# Minibinder variants against a probable acetyltransferase

The target is a probable acetyltransferase from Hyphomicrobiales, or possibly one domain of it. Its binding site centres on two strands, flanked by helices and loops.

Target sequence: MTMRQASPDDLQTVTMLTAAAYRPYTELFGSPPIPVTEDYTPRIERGEVWLRDIDGEIAGLTVVERHSDHLMLFSIAVSPAFQGTGHGLAMLEWLEGKAREWVLPEIRLYTNARMERNIALYRAFGFRKRVAGRTRIGQDGPSST

The binder has 63 residues, forming three helices and an N-terminal strand that pairs with both target strands.

Starting binder sequence: MKKYLYLFVDQLPKQLLPPEDEAKAVEAVEAVLEEYSDEDEREERIIEAFEELGFEEVVKWFR

The predicted pose of the binder on its target:
Amino acid sequence: MTMRQASPDDLQTVTMLTAAAYRPYTELFGSPPIPVTEDYTPRIERGEVWLRDIDGEIAGLTVVERHSDHLMLFSIAVSPAFQGTGHGLAMLEWLEGKAREWVLPEIRLYTNARMERNIALYRAFGFRKRVAGRTRIGQDGPSST
Amino acid sequence: MKKYLYLFVDQLPKQLLPPEDEAKAVEAVEAVLEEYSDEDEREERIIEAFEELGFEEVVKWFR
Repeated sequence: MTMRQASPDDLQTVTMLTAAAYRPYTELFGSPPIPVTEDYTPRIERGEVWLRDIDGEIAGLTVVERHSDHLMLFSIAVSPAFQGTGHGLAMLEWLEGKAREWVLPEIRLYTNARMERNIALYRAFGFRKRVAGRTRIGQDGPSST
Repeated sequence: MKKYLYLFVDQLPKQLLPPEDEAKAVEAVEAVLEEYSDEDEREERIIEAFEELGFEEVVKWFR
């Protein structure tokens, strides 16, 4: 079993891994994406943060929101040292299993069109593209993974 | 299992939606989202609106 829920003791690991994984996008955008600036304390308390723990090394993490009719993938991050070896796909497979376990008919995520590698991964996993409304000042609907 | 990735209409690449068309695209998308709650119906109506407005590259993005 390689996925485990984060505990409060994991907060620094979650924050640092997320920042490291998103660094290419932070540089591309000129500012950190929302997952990099997120306060993970309440998400850990709600059990939303899951770590891919490979023999004591954290290869990646996913942040998952359970809603009444869908599962929202807030963030998925693979540690730079583990990128390119299938961990992102493995976490998406786990996510789909979680949605089935929770009897949720849909999985949703928001992303920025410039995150091309991530979009390719999502589309290969069967995600279909949708257009959301405009971004709003103060609205919680920013780009994620 | 249905899986959706969402792109905000005001963050679409200019290759898909030139800046001069953004206001019309935003208005069309938001009108559909306000009128319909079903995701498949929303997609259908958004595509129809984009076709009517001549946003060929965005329509191809959906398909």

All structures, and every verdict on binding, are computed rather than measured. Each variant changes the baseline, meaning the best binder so far.

## 1. p.Leu5Gln

Q: Is the p.Leu5Gln version predicted to be a better binder than the starting baseline?

A: No, it is predicted to be far poorer. Binder Leu5 lies against target Leu109, Tyr122 and Phe127. Polar glutamine probably suits this hydrophobic patch badly, although the variant cannot be placed reliably.

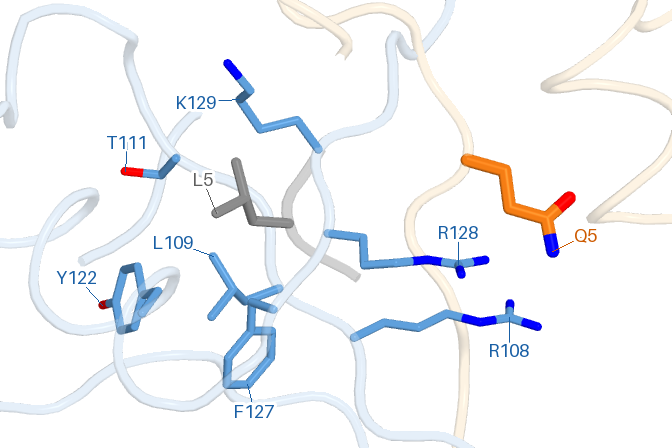
p.Leu5Gln is overlaid on the earlier pose near target Leu109, Tyr122 and Phe127, with the old side chain gray, the new one orange and target residues blue. Each close-up shows one of several predicted models, with close polar atoms joined by dashes; the discussion ignores those that don't recur across predictions.

## 2. p.Phe62Glu

Q: If the binder carried p.Phe62Glu, would its predicted binding get stronger?

A: No, predicted binding would weaken sharply. Phe62, in the binder's third helix, rests on target Arg130 and Val131. No dependable pose emerges with glutamate, which may cover the valine poorly despite having an opposite charge nearby.

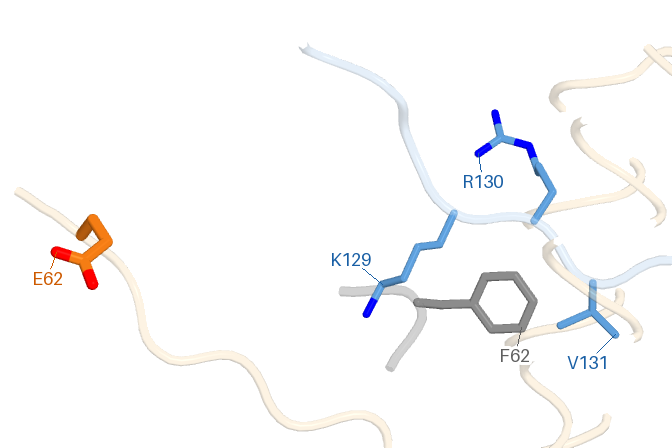
p.Phe62Glu is overlaid on the earlier pose beside target Lys129, Arg130 and Val131.

## 3. p.Lys3Phe, p.Asp10Arg

Q: True or false: the variant with p.Lys3Phe and p.Asp10Arg is predicted to bind less tightly than the baseline.

A: True, by a wide margin. Binder Lys3 forms a salt bridge with target Glu96, while binder Asp10 hydrogen-bonds to target Thr135 beside Arg134. The new pose is uncertain, but losing the bridge or bringing two arginines together could hurt.

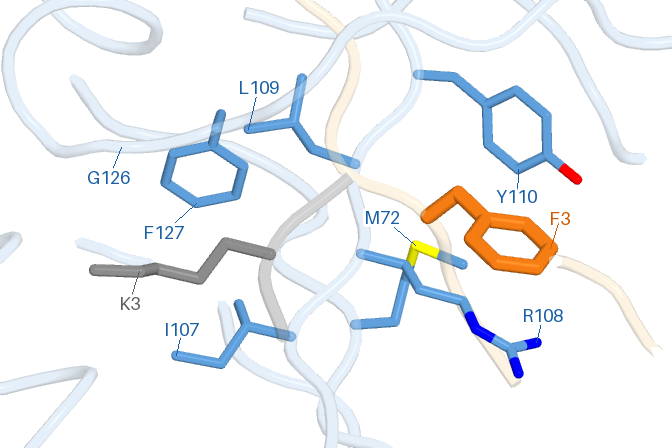
p.Lys3Phe is overlaid on the earlier pose near target Ile107, Gly126 and Phe127.

## 4. p.Val9Arg, p.Trp61Leu

Q: Do p.Val9Arg and p.Trp61Leu make a better binder?

A: No, the prediction is much worse. Binder Val9 touches target Val131 and Gly133, and binder Trp61 lies along target Lys129. Arginine may crowd the first site and leucine underfill the second, but no reliable structure shows this.

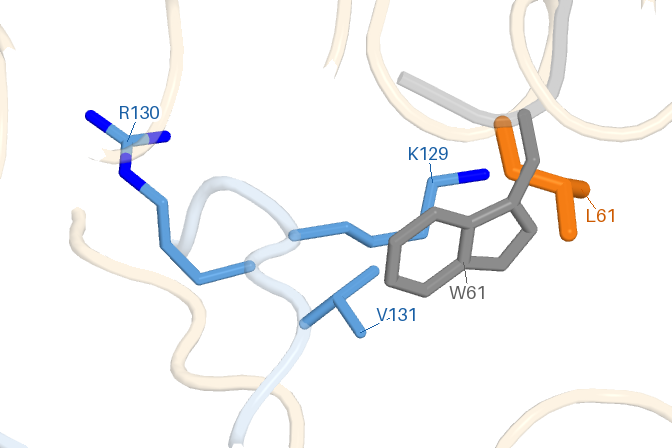
p.Trp61Leu is overlaid on the earlier pose beside target Lys129, Arg130 and Val131.

## 5. p.Met1Tyr, p.Lys2Tyr, p.Tyr6Trp, p.Asp10Tyr

Q: Would p.Met1Tyr, p.Lys2Tyr, p.Tyr6Trp and p.Asp10Tyr strengthen binding?

A: No, modelled binding would fall steeply. Binder Met1 and Lys2 meet target Glu106, binder Tyr6 meets target Arg108 and Tyr110, and binder Asp10 bonds to target Thr135. Larger rings might disrupt strand pairing, but the pose is unresolved and no single change can be blamed.

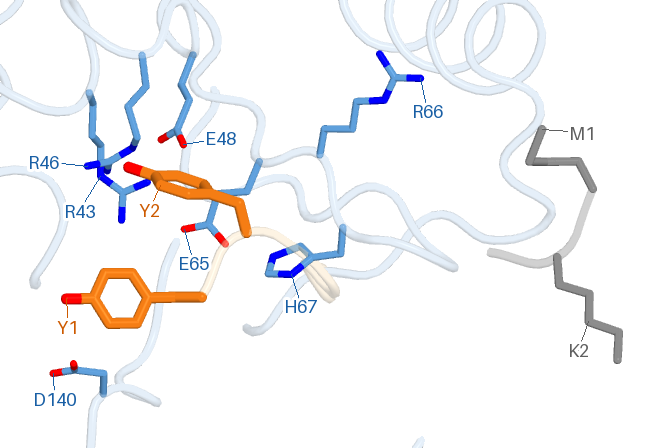
p.Met1Tyr and p.Lys2Tyr are overlaid on the earlier pose, with target Arg43, Arg46 and Glu65 drawn.

## 6. p.Tyr6Glu, p.Trp61Tyr

Q: True or false: p.Tyr6Glu with p.Trp61Tyr loosens binding.

A: True, predicted binding is much looser. Binder Tyr6 sits among target Arg108, Tyr110, Arg130 and Ala132, and binder Trp61 covers target Lys129. Losing aromatic surface at either site may explain why no convincing pose appears.

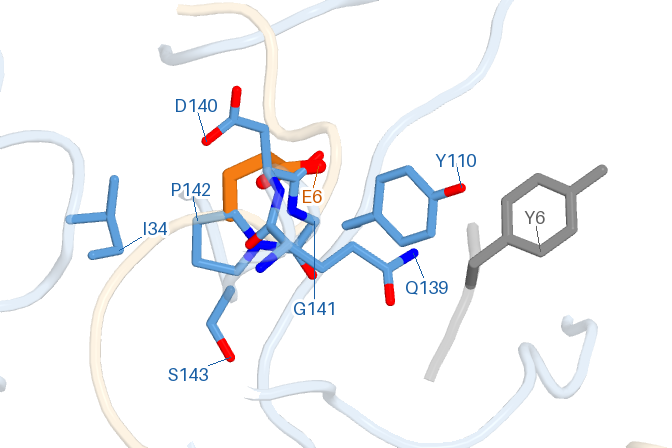
p.Tyr6Glu is overlaid on the earlier pose near target Tyr110, Asp140 and Pro142.

## 7. p.Val26Phe

Q: Is the p.Val26Phe version a better binder than the baseline?

A: No, it is computed to be far poorer. Val26, in the binder's first helix, contacts target Arg134. A phenyl ring may be too large here, though the variant's placement is uncertain.

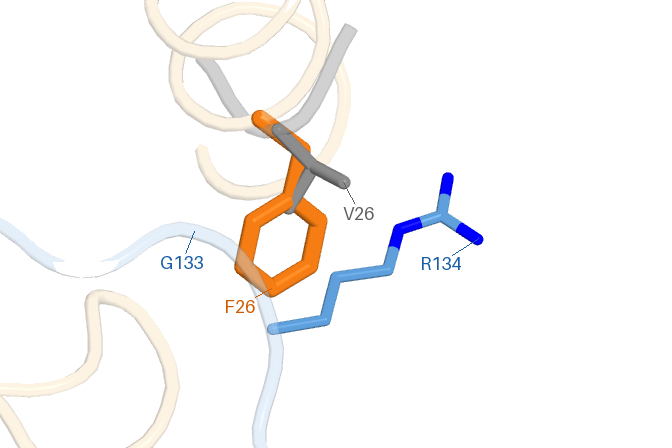
p.Val26Phe is shown beside target Gly133 and Arg134.

## 8. p.Val29His

Q: If the binder carried p.Val29His, would binding get stronger?

A: Yes, it is predicted to strengthen. Binder Val29 touches only target Val131, whereas histidine also reaches Ala132 and Gly133. Elsewhere, binder Tyr6 and Gln11 gain hydrogen bonds to target Arg130 and Asn112, respectively. These gains may outweigh salt bridges lost at target Arg128 and Arg130. This variant becomes the baseline.

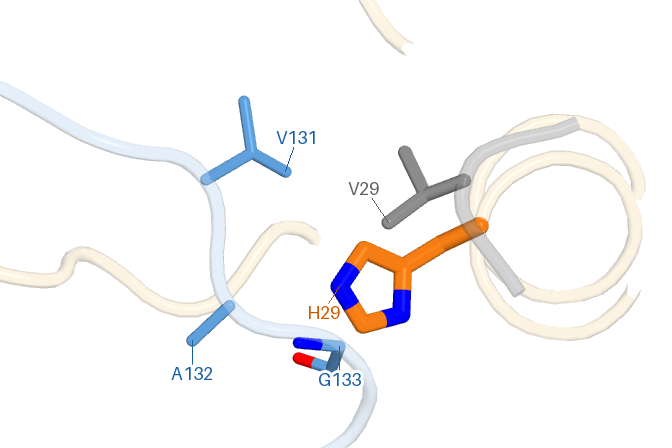
p.Val29His is shown with target Val131, Ala132 and Gly133.

## 9. p.Phe8Val, p.Gln11Leu

Q: True or false: the variant with p.Phe8Val and p.Gln11Leu binds less tightly.

A: True, predicted affinity drops greatly. Binder Phe8 contacts target Tyr110, Ala132 and Thr135, a span valine probably cannot cover. Leucine also lacks the amide that lets binder Gln11 hydrogen-bond to target Asn112. The modelled complex is too uncertain to confirm either explanation.

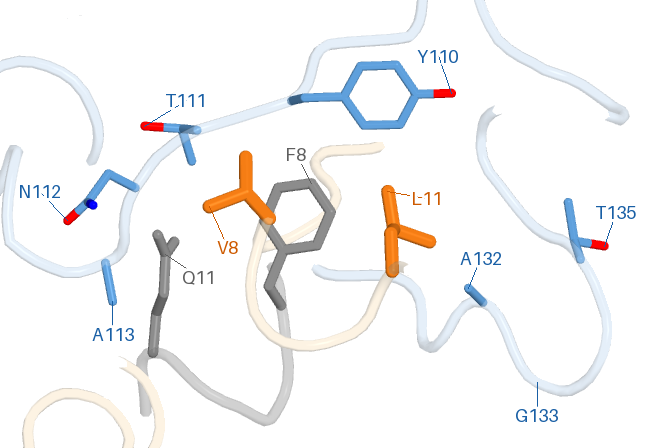
p.Phe8Val and p.Gln11Leu are shown near target Tyr110, Asn112 and Thr135.

## 10. p.Met1Thr, p.Val9Asn, p.Asp10Glu, p.Gln11Ser

Q: Do p.Met1Thr, p.Val9Asn, p.Asp10Glu and p.Gln11Ser give a better binder?

A: No, a much poorer one is predicted. Binder Met1 reaches target Ala99 and Arg100, while binder positions 9 to 11 follow the target loop from Gly133 to Thr135. Both ends of the binder strand may be disturbed, and no trustworthy pose results.

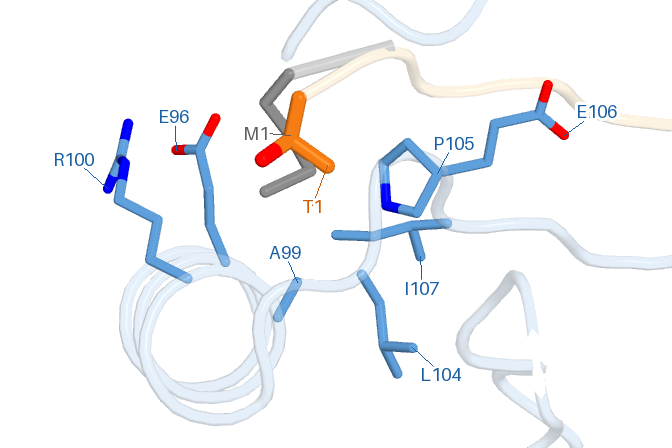
p.Met1Thr is shown near target Ala99, Arg100 and Ile107.

## 11. p.Glu43Asp

Q: Would p.Glu43Asp make binding stronger?

A: No, computed binding would weaken greatly. Binder Glu43 leans on target Arg130 and hydrogen-bonds to the Val131 backbone. With aspartate, the pose shifts and this residue meets target Ala113 instead, while binder Leu5 leaves target Arg123 and Phe127. Charge is unchanged, so shorter reach is the likely problem.

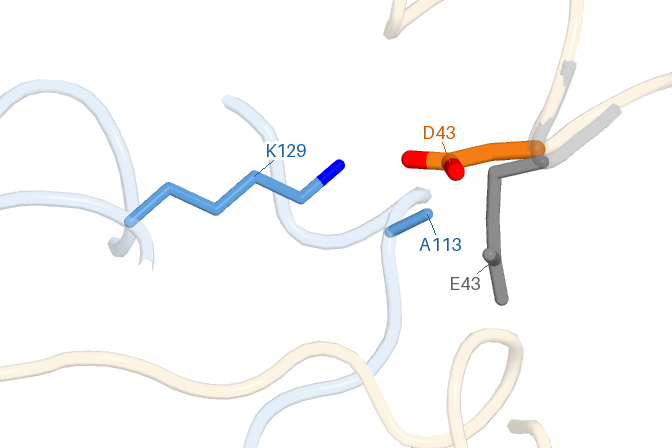
p.Glu43Asp is shown near target Ala113 and Lys129, with the old binder overlaid on the new pose.

## 12. p.Phe62Leu

Q: True or false: the p.Phe62Leu variant binds less tightly than the baseline.

A: False; predicted binding is roughly equal. Leucine keeps the contacts with target Lys129, Arg130 and Val131. Alongside the glutamate result, this suggests that hydrophobicity matters more here than a ring. The baseline keeps Phe62.

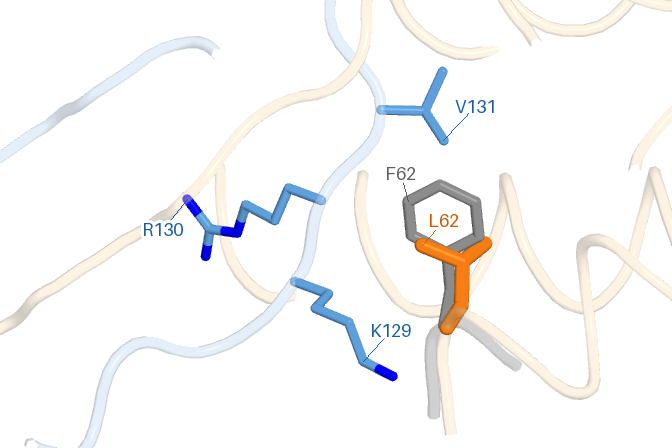
p.Phe62Leu is shown beside target Lys129, Arg130 and Val131.

## 13. p.Tyr4Gln, p.Leu7Phe, p.Gln11Glu, p.Phe62Arg

Q: Is the binder better with p.Tyr4Gln, p.Leu7Phe, p.Gln11Glu and p.Phe62Arg?

A: No, it is expected to bind far worse. Binder Tyr4 lies against target Glu106, Arg128 and Arg130, and binder Leu7 against target Thr111 and Ala113. Both change shape, while binder positions 11 and 62 gain charges, the latter beside positive target residues. Without a credible pose, the cause stays open.

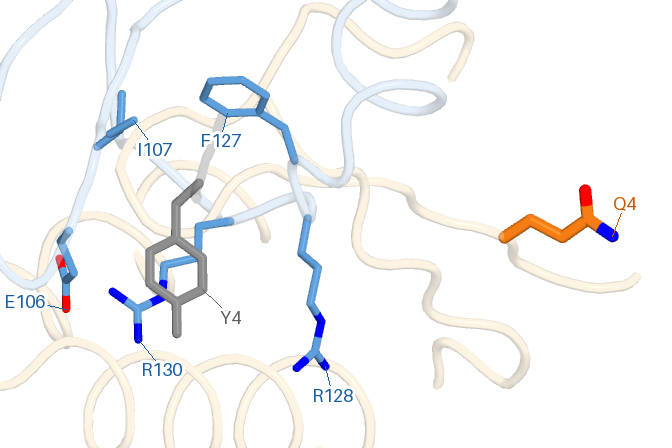
p.Tyr4Gln is overlaid on the earlier pose near target Glu106, Arg128 and Arg130.

## 14. p.Leu5Phe, p.His29Val, p.Glu39Pro, p.Phe62Leu

Q: With p.Leu5Phe, p.His29Val, p.Glu39Pro and p.Phe62Leu, would binding get stronger?

A: Yes, modelled binding would strengthen. Binder Phe5 keeps leucine's contacts and adds target Thr111, Ile119 and Tyr122, plausibly filling the hydrophobic patch better. Binder Val29 and Leu62 now touch only target Val131, and binder Pro39 merely grazes the target. The individual contributions are not separated, and all four changes enter the baseline.

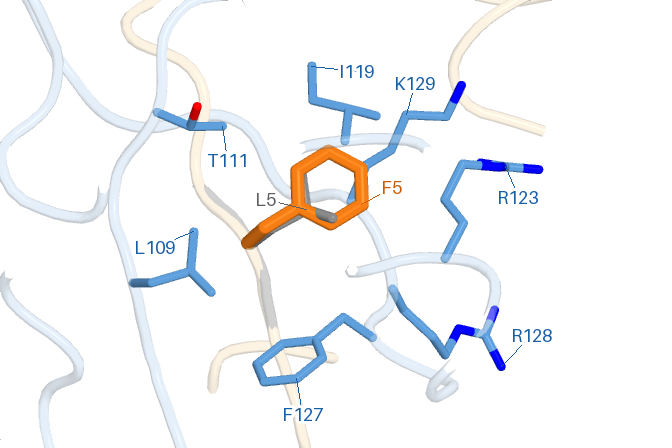
p.Leu5Phe is shown among target Leu109, Thr111, Ile119 and Phe127.

## 15. p.Met1Lys, p.Val9Tyr, p.Gln11Ser, p.Asp40Trp

Q: True or false: p.Met1Lys, p.Val9Tyr, p.Gln11Ser and p.Asp40Trp together weaken binding.

A: True, the predicted loss is large. Tryptophan cannot keep binder Asp40's salt bridge to target Arg130, and binder Lys1 could repel target Arg100. The binder loop facing target Gly133 and Thr135 also changes. Any of these might contribute, as the variant finds no clear placement.

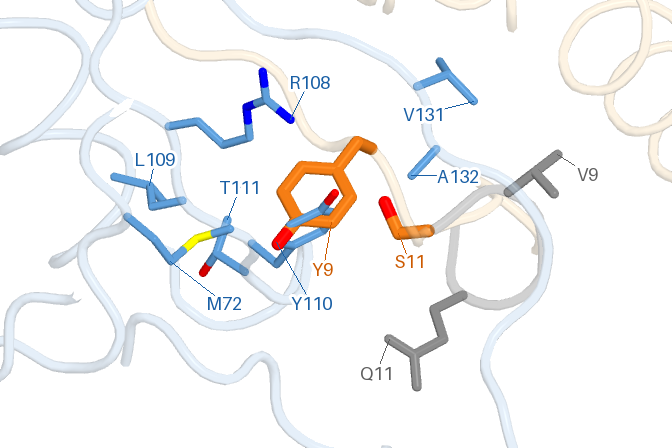
p.Val9Tyr and p.Gln11Ser are overlaid on the earlier pose near target Tyr110, Val131 and Ala132.

## 16. p.Leu7Val, p.Phe8Tyr, p.Val9Lys, p.Ile46Asn

Q: Do p.Leu7Val, p.Phe8Tyr, p.Val9Lys and p.Ile46Asn improve on the baseline?

A: No, predicted binding is far poorer. Binder Tyr8 gains a backbone bond to target Thr111, and binder Asn46 touches target Val131. However, binder Val7 loses target Thr111 and Asn112, binder Lys9 lacks the backbone bonds to target Ala132 and Gly133, and binder Asp10 stops hydrogen-bonding to target Thr135. These losses probably dominate.

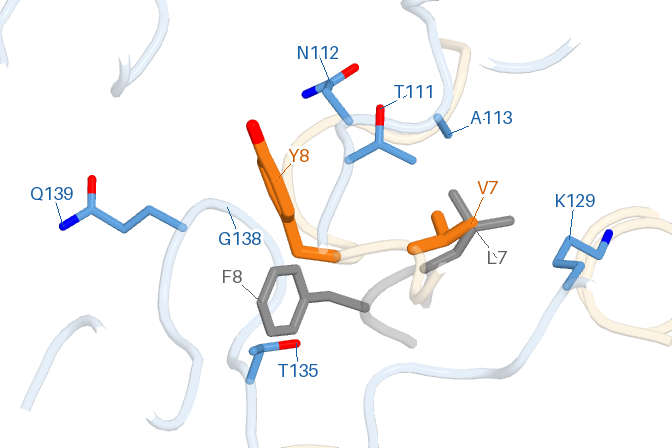
p.Phe8Tyr and p.Leu7Val are shown near target Thr111, Asn112, Ala113 and Lys129.

## 17. p.Lys2Tyr, p.Glu43Phe

Q: If the binder carried p.Lys2Tyr and p.Glu43Phe, would binding strengthen?

A: Yes, stronger binding is predicted. Binder Tyr2 keeps lysine's backbone bonds and its contact with target Glu106, so its contacts explain no gain. Binder Phe43 gives up a hydrogen bond but lies against target Arg130 and Val131, perhaps supplying the reach that aspartate lacks. Neither change is tested alone, and both are carried forward.

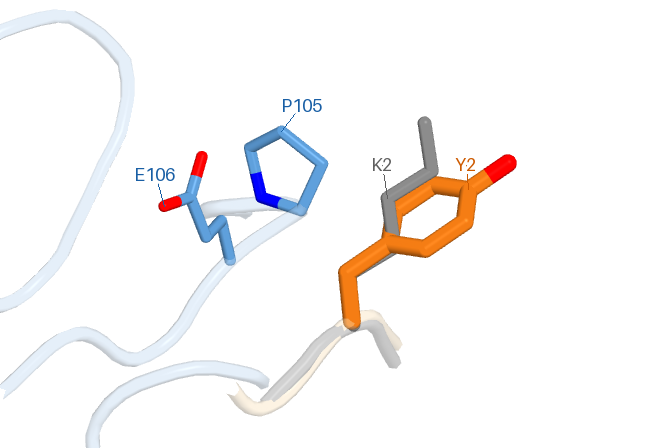
p.Lys2Tyr is shown beside target Pro105 and Glu106.

## What this target wants

Variant 17 is the best overall, with far better predicted binding than the start. It carries p.Lys2Tyr, p.Leu5Phe, p.Glu39Pro, p.Glu43Phe and p.Phe62Leu.

Final binder sequence: MYKYFYLFVDQLPKQLLPPEDEAKAVEAVEAVLEEYSDPDERFERIIEAFEELGFEEVVKWLR

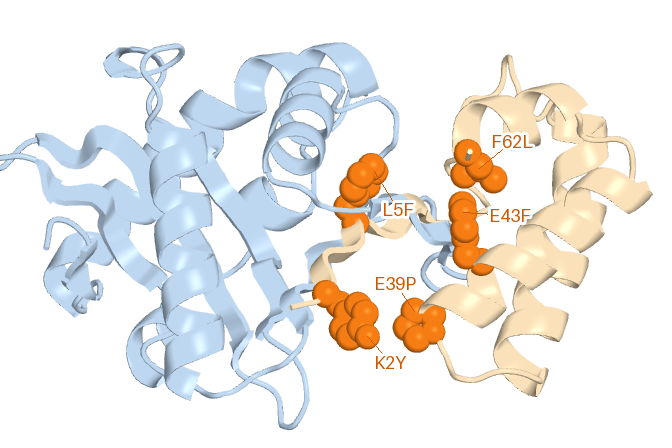
The final complex shows the target in pale blue, the binder in pale orange and side chains that differ from the start as orange spheres.

The predictions favor a binder whose positions 2 to 9 pair by their backbone with target Pro105 to Thr111 and Arg128 to Gly133. Along this stretch, they favor a large hydrophobic side chain at binder position 5 and, on evidence from combined changes, aromatics at 4, 6 and 8, leucine at 7 and valine at 9. The best design also keeps binder Lys3, Asp10 and Asp40 as polar partners for target Glu96, Thr135 and Arg130, respectively.

On the binder's helices, the predictions favor a compact residue at 26, leucine or phenylalanine at 62, and enough reach at 43 to meet target Arg130 and Val131. Histidine at binder position 29 helps as a single change, though the best design has valine.

They disfavor glutamine at binder position 5, charge at 62, a bulky ring at 26, shortening at 43, and combinations that disturb the binder loop at 9 to 11.